Substitutions in a minibinder against an Exiguobacterium DUF2225 protein

A methionine sits on a helix of the target, a DUF2225 domain-containing protein from Exiguobacterium, where it forms a hydrophobic patch with a nearby phenylalanine and valine. A 66-residue minibinder lays its first helix across this patch. Every structure here is predicted, and every binding outcome is inferred from those structures rather than measured.

Target sequence: MAEHLFLKKVKCPYCLQESKTNRVLSRHIRPLEVEKDGYTTYDGPNPYLYEPTVCDHCHLVFHDSFDKVRKHNREALETNYFNQVNPDVLKGDRSYEHVILLYKFAVMTAQLSGQKPSVVAMLGMRIVWMYRLIGDTASEKEWMQRTLDKYNEVQEAYTDPIRTGLPYDQLMLRIADLSAALDYYEDARRWYGILLSSKEVSERIRNQARDHWEEFRLEHA

Starting binder sequence: MTEEEREAIKKLFGRIAFLSYLMSKEELEEFFKEELTKINPDYREYATERFNSFIKKQYGPKRKKQ

Predicted structure:
Amino acid sequence: MAEHLFLKKVKCPYCLQESKTNRVLSRHIRPLEVEKDGYTTYDGPNPYLYEPTVCDHCHLVFHDSFDKVRKHNREALETNYFNQVNPDVLKGDRSYEHVILLYKFAVMTAQLSGQKPSVVAMLGMRIVWMYRLIGDTASEKEWMQRTLDKYNEVQEAYTDPIRTGLPYDQLMLRIADLSAALDYYEDARRWYGILLSSKEVSERIRNQARDHWEEFRLEHA
Amino acid sequence: MTEEEREAIKKLFGRIAFLSYLMSKEELEEFFKEELTKINPDYREYATERFNSFIKKQYGPKRKKQ
């Protein structure tokens, strides 16, 4: 067993059987910096590489954030994932390229299994961060766009933070930040404007929006 | 169109939807070009129209908010 890893028992949200998956020991997790979108860099082992889990039994790719798969979502997984995936492509060392593949499968299975849209968007951000880490700017931007589209879907259908998995003010900030990163200036300006003026936005989120807007505005001055 | 041909096109588009999570737009377009040569020529225009619709929905310009 590698010195920085341990085997964690996790329950598959589809077949309900336990699998063992590597995770980074907490004493080896050494964060360095946190970027404005939440991307954290690490000194030493990278815990992002170990977040996707492959079920030893049914080969579902899942994440700790998945809820138990409901009965009405099982057919979509069977038809569109289990019948199509070759389990052999899920095996291998946790290189950045392999982990990107696993996150993409996790996005697919999250959507097919009816996971909260906030879970799907979070996984999209993981893919963005992995592409950023390996320097693939084109793929990073592609996945920023896919993730922004998901967050816009979440915003348009927003009912409450429990069903969505995300408070509304935080959702608005993520949309503003992704819009800014993709150079959608008018969209970013509009969302930051709402964040700075709305009384329903928490002080923490408003302060972040102010800082992020100032940086974006100066970059476009 | 025969039932066999209908099933082949259905299977192709199921595979395209699966691969769209894994491939870039350009890679998916190349995959489709190769698969199109295996389709009965009489239905290639139909398959192409269906693929273009999928690509537009998946990768086309998105309406920004109002």

The methionine is the target's M108. Each round applies substitutions to the running best, initially the starting binder. Substituted positions always belong to the binder.

Q: Round 1 makes Y21→D and L22→Y in helix 1. Y21 lies against the target's V107, M108 and Q111 and hydrogen bonds to Q111, while L22 touches its F105. Would the pair tighten or loosen the predicted grip?

A: Loosen it greatly. The variant has no reliable bound position, so its contacts cannot be read. A charged aspartate probably suits the hydrophobic patch poorly, and tyrosine may crowd the leucine's space, but their effects cannot be separated.

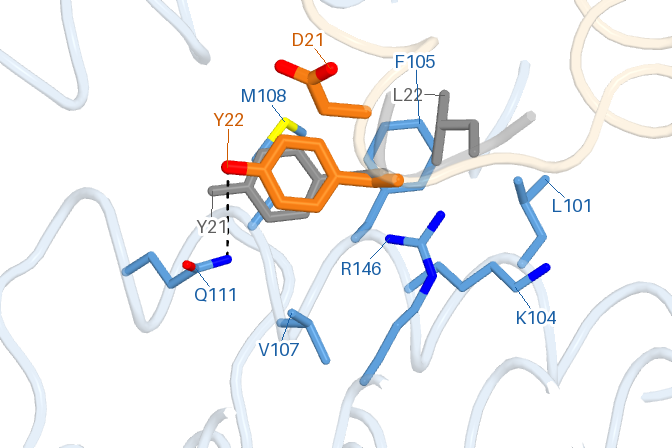
Y21→D and L22→Y near the target's F105, V107, M108 and Q111, with old side chains gray, new ones orange and target residues blue. Throughout, dashed lines are the polar contacts of just the one model drawn; the discussion ignores those that don't recur across predictions.

Q: Round 2 makes F18→Y in helix 1, where F18 rests on the target's Q84, V85, F105 and M108. If this variant were made, would it be expected to lose grip?

A: No, its predicted grip would tighten, and it becomes the running best. Y18 keeps the same partners, and the binder's L22 now reaches M108. Tyrosine preserves the ring while adding a hydroxyl, which may suit the patch's polar edge.

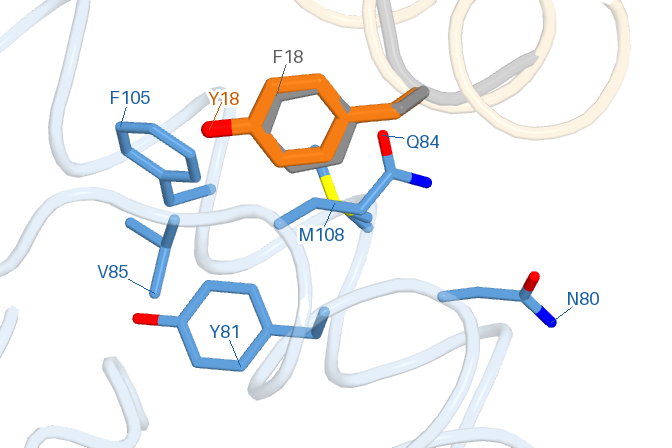
F18→Y beside the target's Q84, V85, F105 and M108.

Q: Round 3 makes G14→A and Y21→F in helix 1. The G14 backbone hydrogen bonds to the target's Q84, and Y21 covers its V107 and M108 while bonding to Q111. What is the expected affinity change?

A: A decrease. A14 only grazes the target's T79, N80 and Q84. F21 keeps V107 and M108 but trades Q111 for the target's W143, and the binder's L22 leaves M108. The lost hydrogen bonds may outweigh gains elsewhere in this setting, including a salt bridge from the binder's R63 to the target's D187.

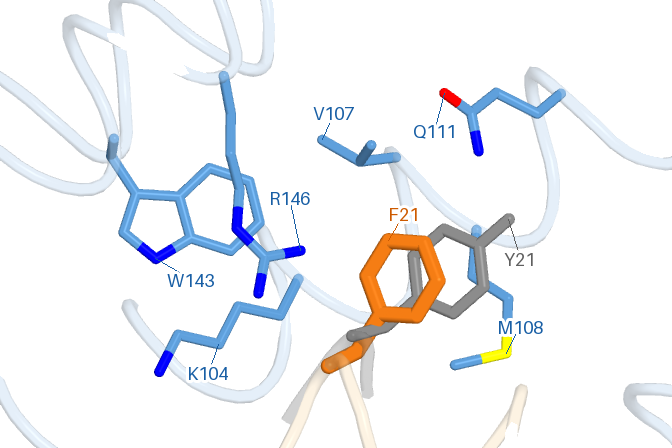
Y21→F beside the target's V107, M108, Q111 and W143.

Q: Round 4 makes K10→N in helix 1, K57→E in helix 3, and K62→A and K64→Y in the tail. K10 and K57 have no lasting contacts, K62 forms a salt bridge with the target's D149, and K64 brushes its D187. In which direction does this set push predicted binding?

A: Upward, and all four are carried forward. N10, E57 and A62 hold nothing on the target. Y64 settles against the target's L148, N152, Y184 and D187 and hydrogen bonds to D149 and N152, while the binder's K65 pairs its backbone with that of the target's Y185 and E186. Anchoring the tail plausibly repays the lost salt bridge, though no substitution is isolated.

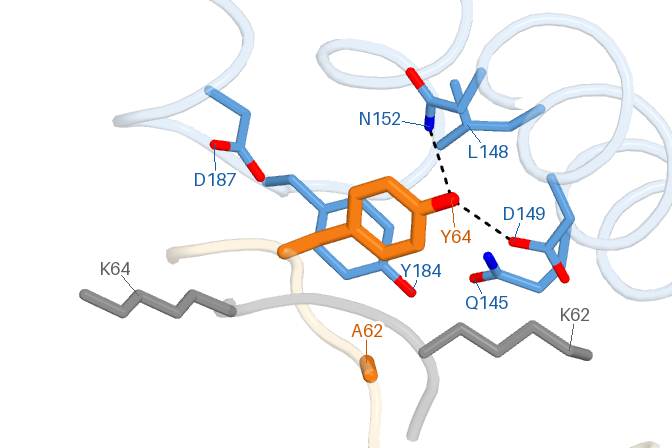
K64→Y and K62→A near the target's L148, D149, N152, Y184 and D187.

Q: Round 5 makes Y18→F, S24→T, R63→D and K65→N. Y18 sits on the hydrophobic patch, and S24, in the loop after helix 1, skims the target's E142. In the tail, R63 forms a salt bridge with the target's E156, and K65 bonds through its backbone to the target's Y185, E186 and D187. Briefly: these substitutions and predicted binding?

A: They impair it. F18 and T24 keep their predecessors' contacts and N65 keeps the backbone bonds, but D63 loses the salt bridge and the binder's L22 slips off M108. Undoing round 2 probably contributes, as may placing aspartate near an acidic surface.

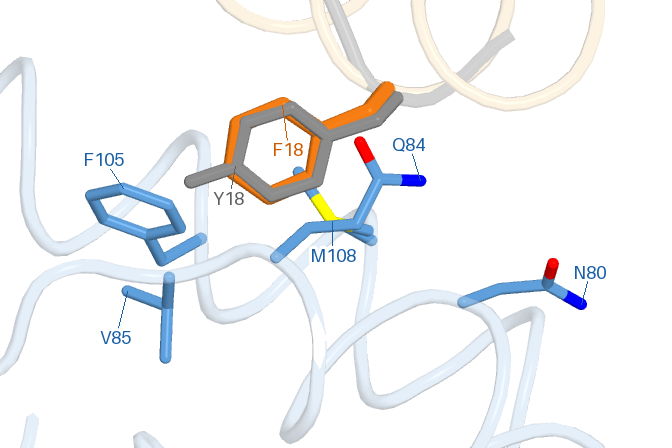
Y18→F beside the target's Q84, V85, F105 and M108.

Q: Round 6 makes A17→T in helix 1, where alanine has no consistent target contact. Choose one label for its predicted effect: beneficial, detrimental or neutral.

A: Detrimental, and strongly so. T17 touches the target's N80, but the binder's G14, Y21 and R63 lose their polar links to the target's Q84, Q111 and E156, respectively. The branched side chain may shift the helix, at a cost that depends on which bonds the surrounding residues rely on.

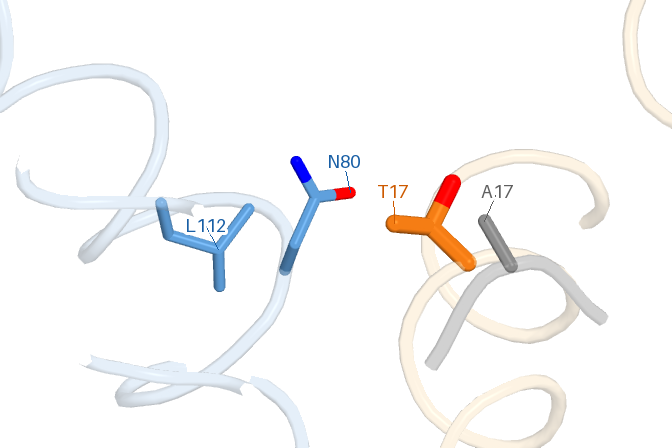
A17→T near the target's N80 and L112.

Q: Round 7 makes Y18→F, K25→R in helix 2, and A62→V and R63→V in the tail. Y18 lies on the patch, K25 grazes the target's E142, A62 has no regular partner, and R63 pairs with the target's E156. Would these tighten or loosen the modelled grip?

A: Loosen it. F18, R25 and V62 change little locally, but V63 lacks the salt bridge, and the binder's Y64 loses its packing against the target's L148 and Y184 and its bond to D149. Both the missing hydroxyl at 18 and a less settled tail could contribute.

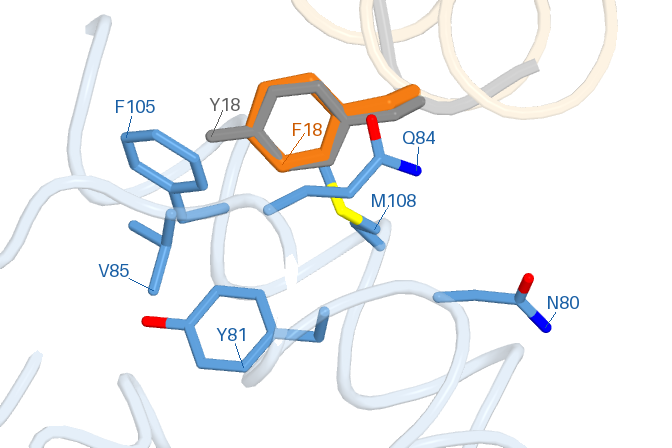
Y18→F among the target's Y81, Q84, V85, F105 and M108.

Q: Round 8 makes A17→T, Y21→F, S24→P and, in helix 3, Y59→F. A17 has no lasting contact, Y21 covers the patch and bonds to the target's Q111, S24 skims its E142, and Y59 hydrogen bonds to its R146. If this variant were made, would it be predicted to lose grip?

A: No, its computed grip would tighten, making it the running best. T17 meets the target's N80, F21 covers V107, M108 and Q111, P24 rests on E142, and F59 brushes R146 and D149. The binder's Q58 now hydrogen bonds to Q111. A17→T fared badly alone, so context matters: perhaps Q58 replaces the bond from Y21 while proline steadies the loop.

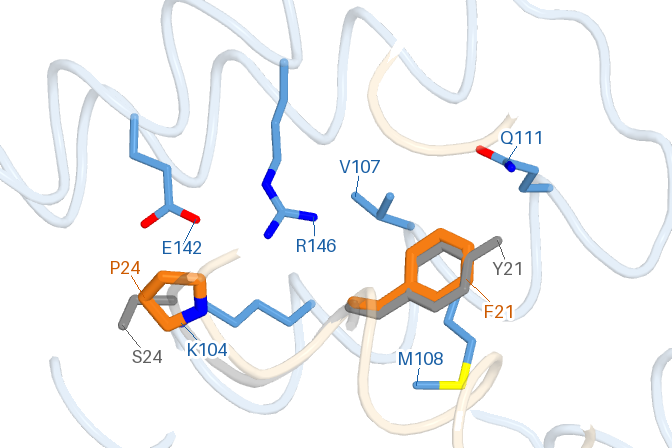
Y21→F and S24→P near the target's V107, M108, Q111 and E142.

Q: Round 9 makes Y43→A, at a loop position with no persistent target contact. What is the expected affinity change?

A: None to speak of, and the running best keeps Y43. Alanine finds no partner either, which suggests that this position lies outside the interface.

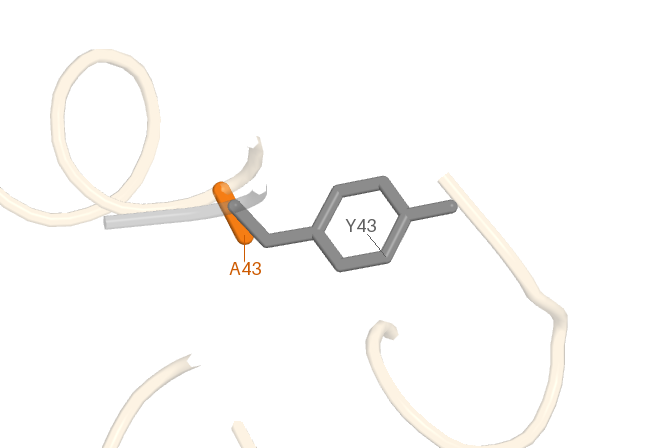
Y43→A, with no target residue near enough to draw.

Q: Round 10 makes R15→Y and F21→Y in helix 1. R15 leans on and hydrogen bonds to the target's Q84, and F21 covers its V107, M108 and Q111. In which direction does the pair push modelled binding?

A: Downward. Both tyrosines keep the packing, but Y15 makes no hydrogen bond to Q84, and the binder's Q58 loses its bond to Q111. Leaving these target glutamines less well paired may explain the decline.

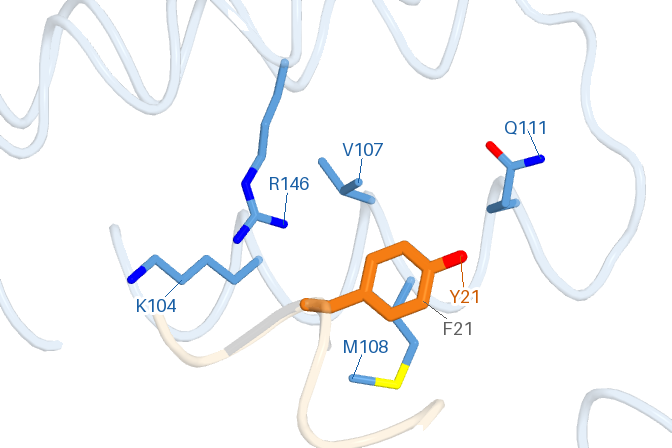
F21→Y beside the target's V107, M108 and Q111.

Q: Round 11 makes Y18→L, S20→R, F21→T and F59→H. Y18 and F21 flank the target's M108, the S20 backbone bonds to its R146, and F59 lightly touches its R146 and D149. Briefly: this set and predicted binding?

A: It impairs it severely, and no dependable complex emerges. Removing both helix 1 rings from the patch probably leaves it poorly covered, and the new arginine may repel the target's R146.

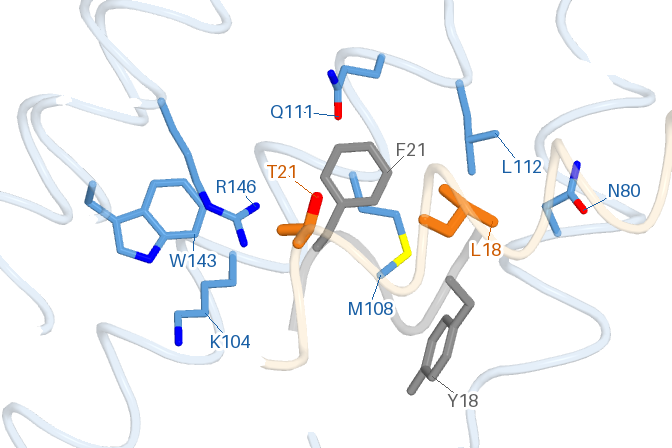
Y18→L and F21→T near the target's N80, M108, Q111 and R146.

Q: Round 12 makes F21→W, where phenylalanine contacts the target's V107, M108 and Q111. Which label fits the prediction: beneficial, detrimental or neutral?

A: Detrimental. W21 touches the same residues, but hydrogen bonds from the binder's Q58 and Q66 to the target's Q111 and E186 disappear. The larger ring may nudge the binder out of its close fit.

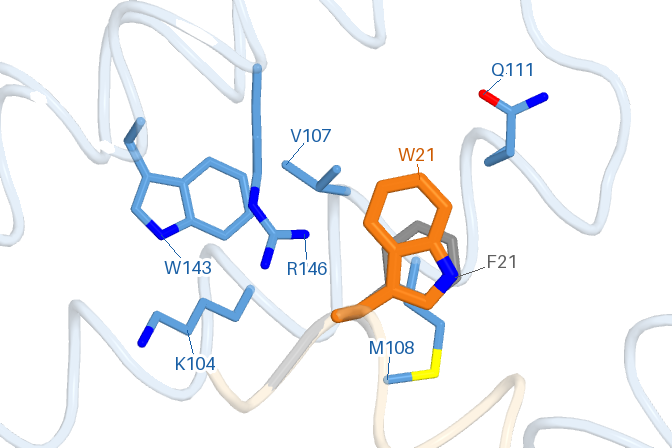
F21→W beside the target's V107, M108, Q111 and W143.

Q: Round 13 makes F21→V and P24→V. F21 sits over the target's V107, M108 and Q111, and P24 rests against its E142. Would the valines tighten or loosen the predicted grip?

A: Loosen it sharply, leaving the binder's placement uncertain. Valine is hydrophobic but probably too short to replace the ring, and losing proline may also relax the loop.

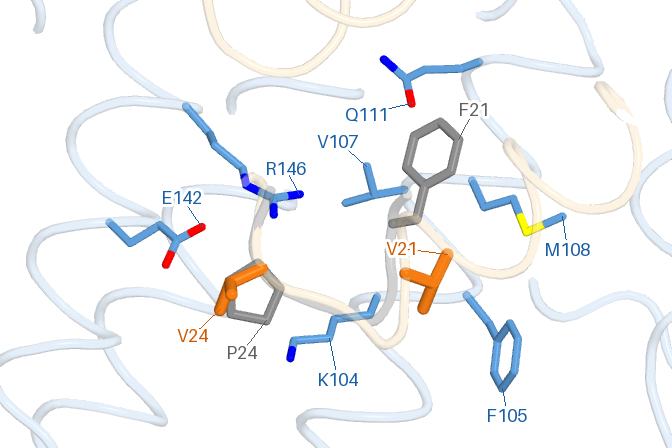
F21→V and P24→V near the target's V107, M108, Q111 and E142.

Q: Round 14 makes F13→L and G14→A in helix 1. F13 grazes the target's N80, and G14 now only brushes its T79, N80 and Q84. If this variant were made, would it be expected to lose grip?

A: No, its predicted grip would tighten, and both substitutions join the running best. L13 has no lasting contact, A14 keeps the same light touches, and the binder's R15 stops packing against Q84. These contacts do not explain the gain. Alanine may stabilize the helix, and unlike in round 3, position 14 has no bond to Q84 left to lose.

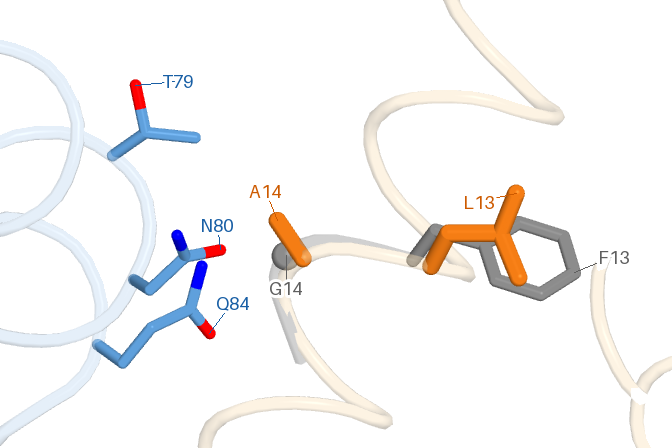
F13→L and G14→A near the target's T79, N80 and Q84.

Q: Round 15 makes T17→V, M23→L, A47→T and K65→P. T17 touches the target's N80, the loop residue M23 bonds through its backbone to the target's R146, and A47 in helix 3 has no regular partner. K65 makes backbone bonds to the target's Y185, E186 and D187. What is the expected affinity change?

A: Essentially none, so the running best stands. V17 and L23 preserve the old contacts. P65 gives up the backbone bonds but lies against the target's Y184, which suggests those bonds are dispensable here.

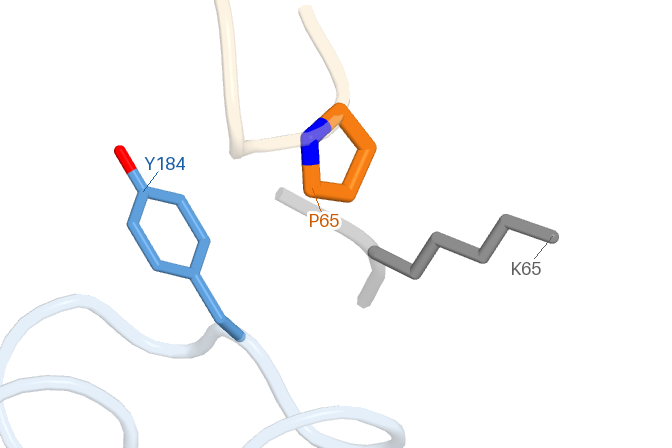
K65→P near the target's Y184, with the old binder laid onto the new pose.

Q: Round 16 makes K65→P alone, replacing a tail residue that leans on the target's E186 and bonds along that stretch. In which direction does it push predicted binding?

A: Nowhere; it stays about level, and K65 is retained. P65 has no stable contact, and the binder's Y64 and Q66 lose bonds to the target's D149 and E186. Proline lacks a backbone NH to donate, but bonds near a flexible chain end may offer little advantage over bonds to water.

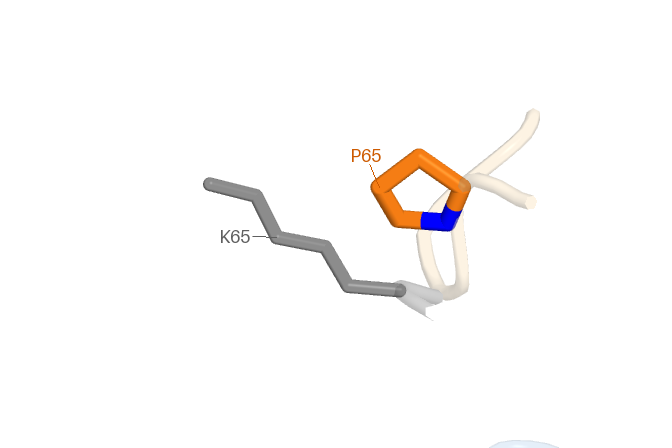
K65→P, with the old binder laid onto the new pose and no target residue near enough to draw.

Q: Round 17 makes A14→L, L22→M, Y64→F and K65→E. A14 skims the target's T79, N80 and Q84, and L22 touches its F105 and M108. Y64 nestles by the target's L148 and Y184, bonding to D149 and N152, while K65 runs along its Y185 to D187. Briefly: these substitutions and computed binding?

A: They impair it greatly, with no trustworthy bound arrangement. Possible causes include crowding at 14, a changed fit at 22, loss of the hydroxyl at 64, and a glutamate beside the target's acidic E186 and D187.

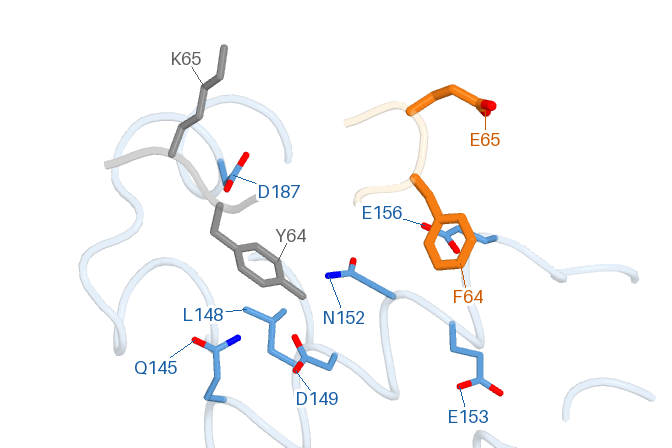
Y64→F and K65→E near the target's D149, N152 and D187, with the variant laid onto the earlier design's pose.

Q: Round 18 makes A14→Y, S20→G, L22→F and Y64→I. A14 lightly touches the target around N80, the S20 backbone bonds to its R146, L22 meets its F105 and M108, and Y64 bonds to its D149 and N152. Choose one label for the predicted effect: beneficial, detrimental or neutral.

A: Detrimental, by a wide margin. The binder cannot be placed with any certainty. Rings at 14 and 22 may be too bulky, glycine may weaken helix 1, and isoleucine cannot reproduce tyrosine's side-chain hydrogen bonds, but the share of each is unknown.

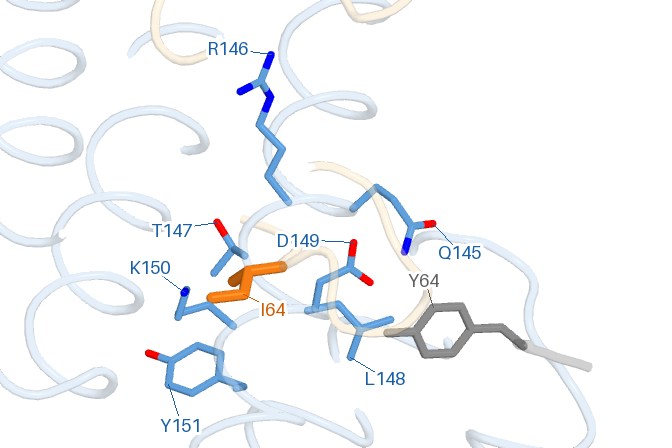
Y64→I near the target's Q145, L148 and D149, with the variant laid onto the earlier design's pose.

The overall best is the round 14 design, predicted to bind far better than the start and with a confidently modelled interface. It carries K10→N, F13→L, G14→A, A17→T, F18→Y, Y21→F, S24→P, K57→E, Y59→F, K62→A and K64→Y.

Final binder sequence: MTEEEREAINKLLARITYLSFLMPKEELEEFFKEELTKINPDYREYATERFNSFIKEQFGPARYKQ

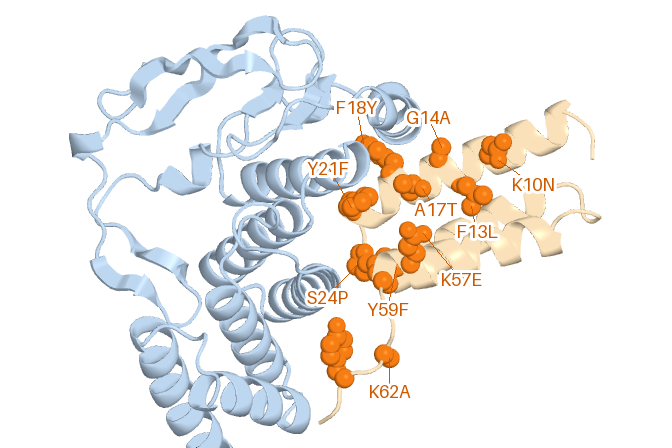
The final complex, with the target pale blue, the binder pale orange and side chains that differ from the start as orange spheres.

The predictions favor a binder that covers the patch around the target's M108 with tyrosine at 18, phenylalanine at 21 and leucine at 22. Single substitutions support tyrosine over phenylalanine at 18 and phenylalanine over tryptophan at 21, while the case for leucine rests on combined changes. At the rim, they favor polar partners for the target's Q84 and Q111, supplied by the binder's R15 and Q58. The binder's backbone at 20 and 23 holds the target's R146, and proline at 24 meets its E142. A second anchor appears to be tyrosine at 64, whose ring and hydroxyl suit the mixed surface of the target's L148, Y184, D149 and N152.

The predictions disfavor variants with small or charged residues at 21, bulky ones at 14 or 22, or acidic ones in the tail, although all of these came with other substitutions. Threonine at 17 is disfavored alone and accepted alongside changes at 21, 24 and 59. Alanine at 43 and proline at 65 make little predicted difference.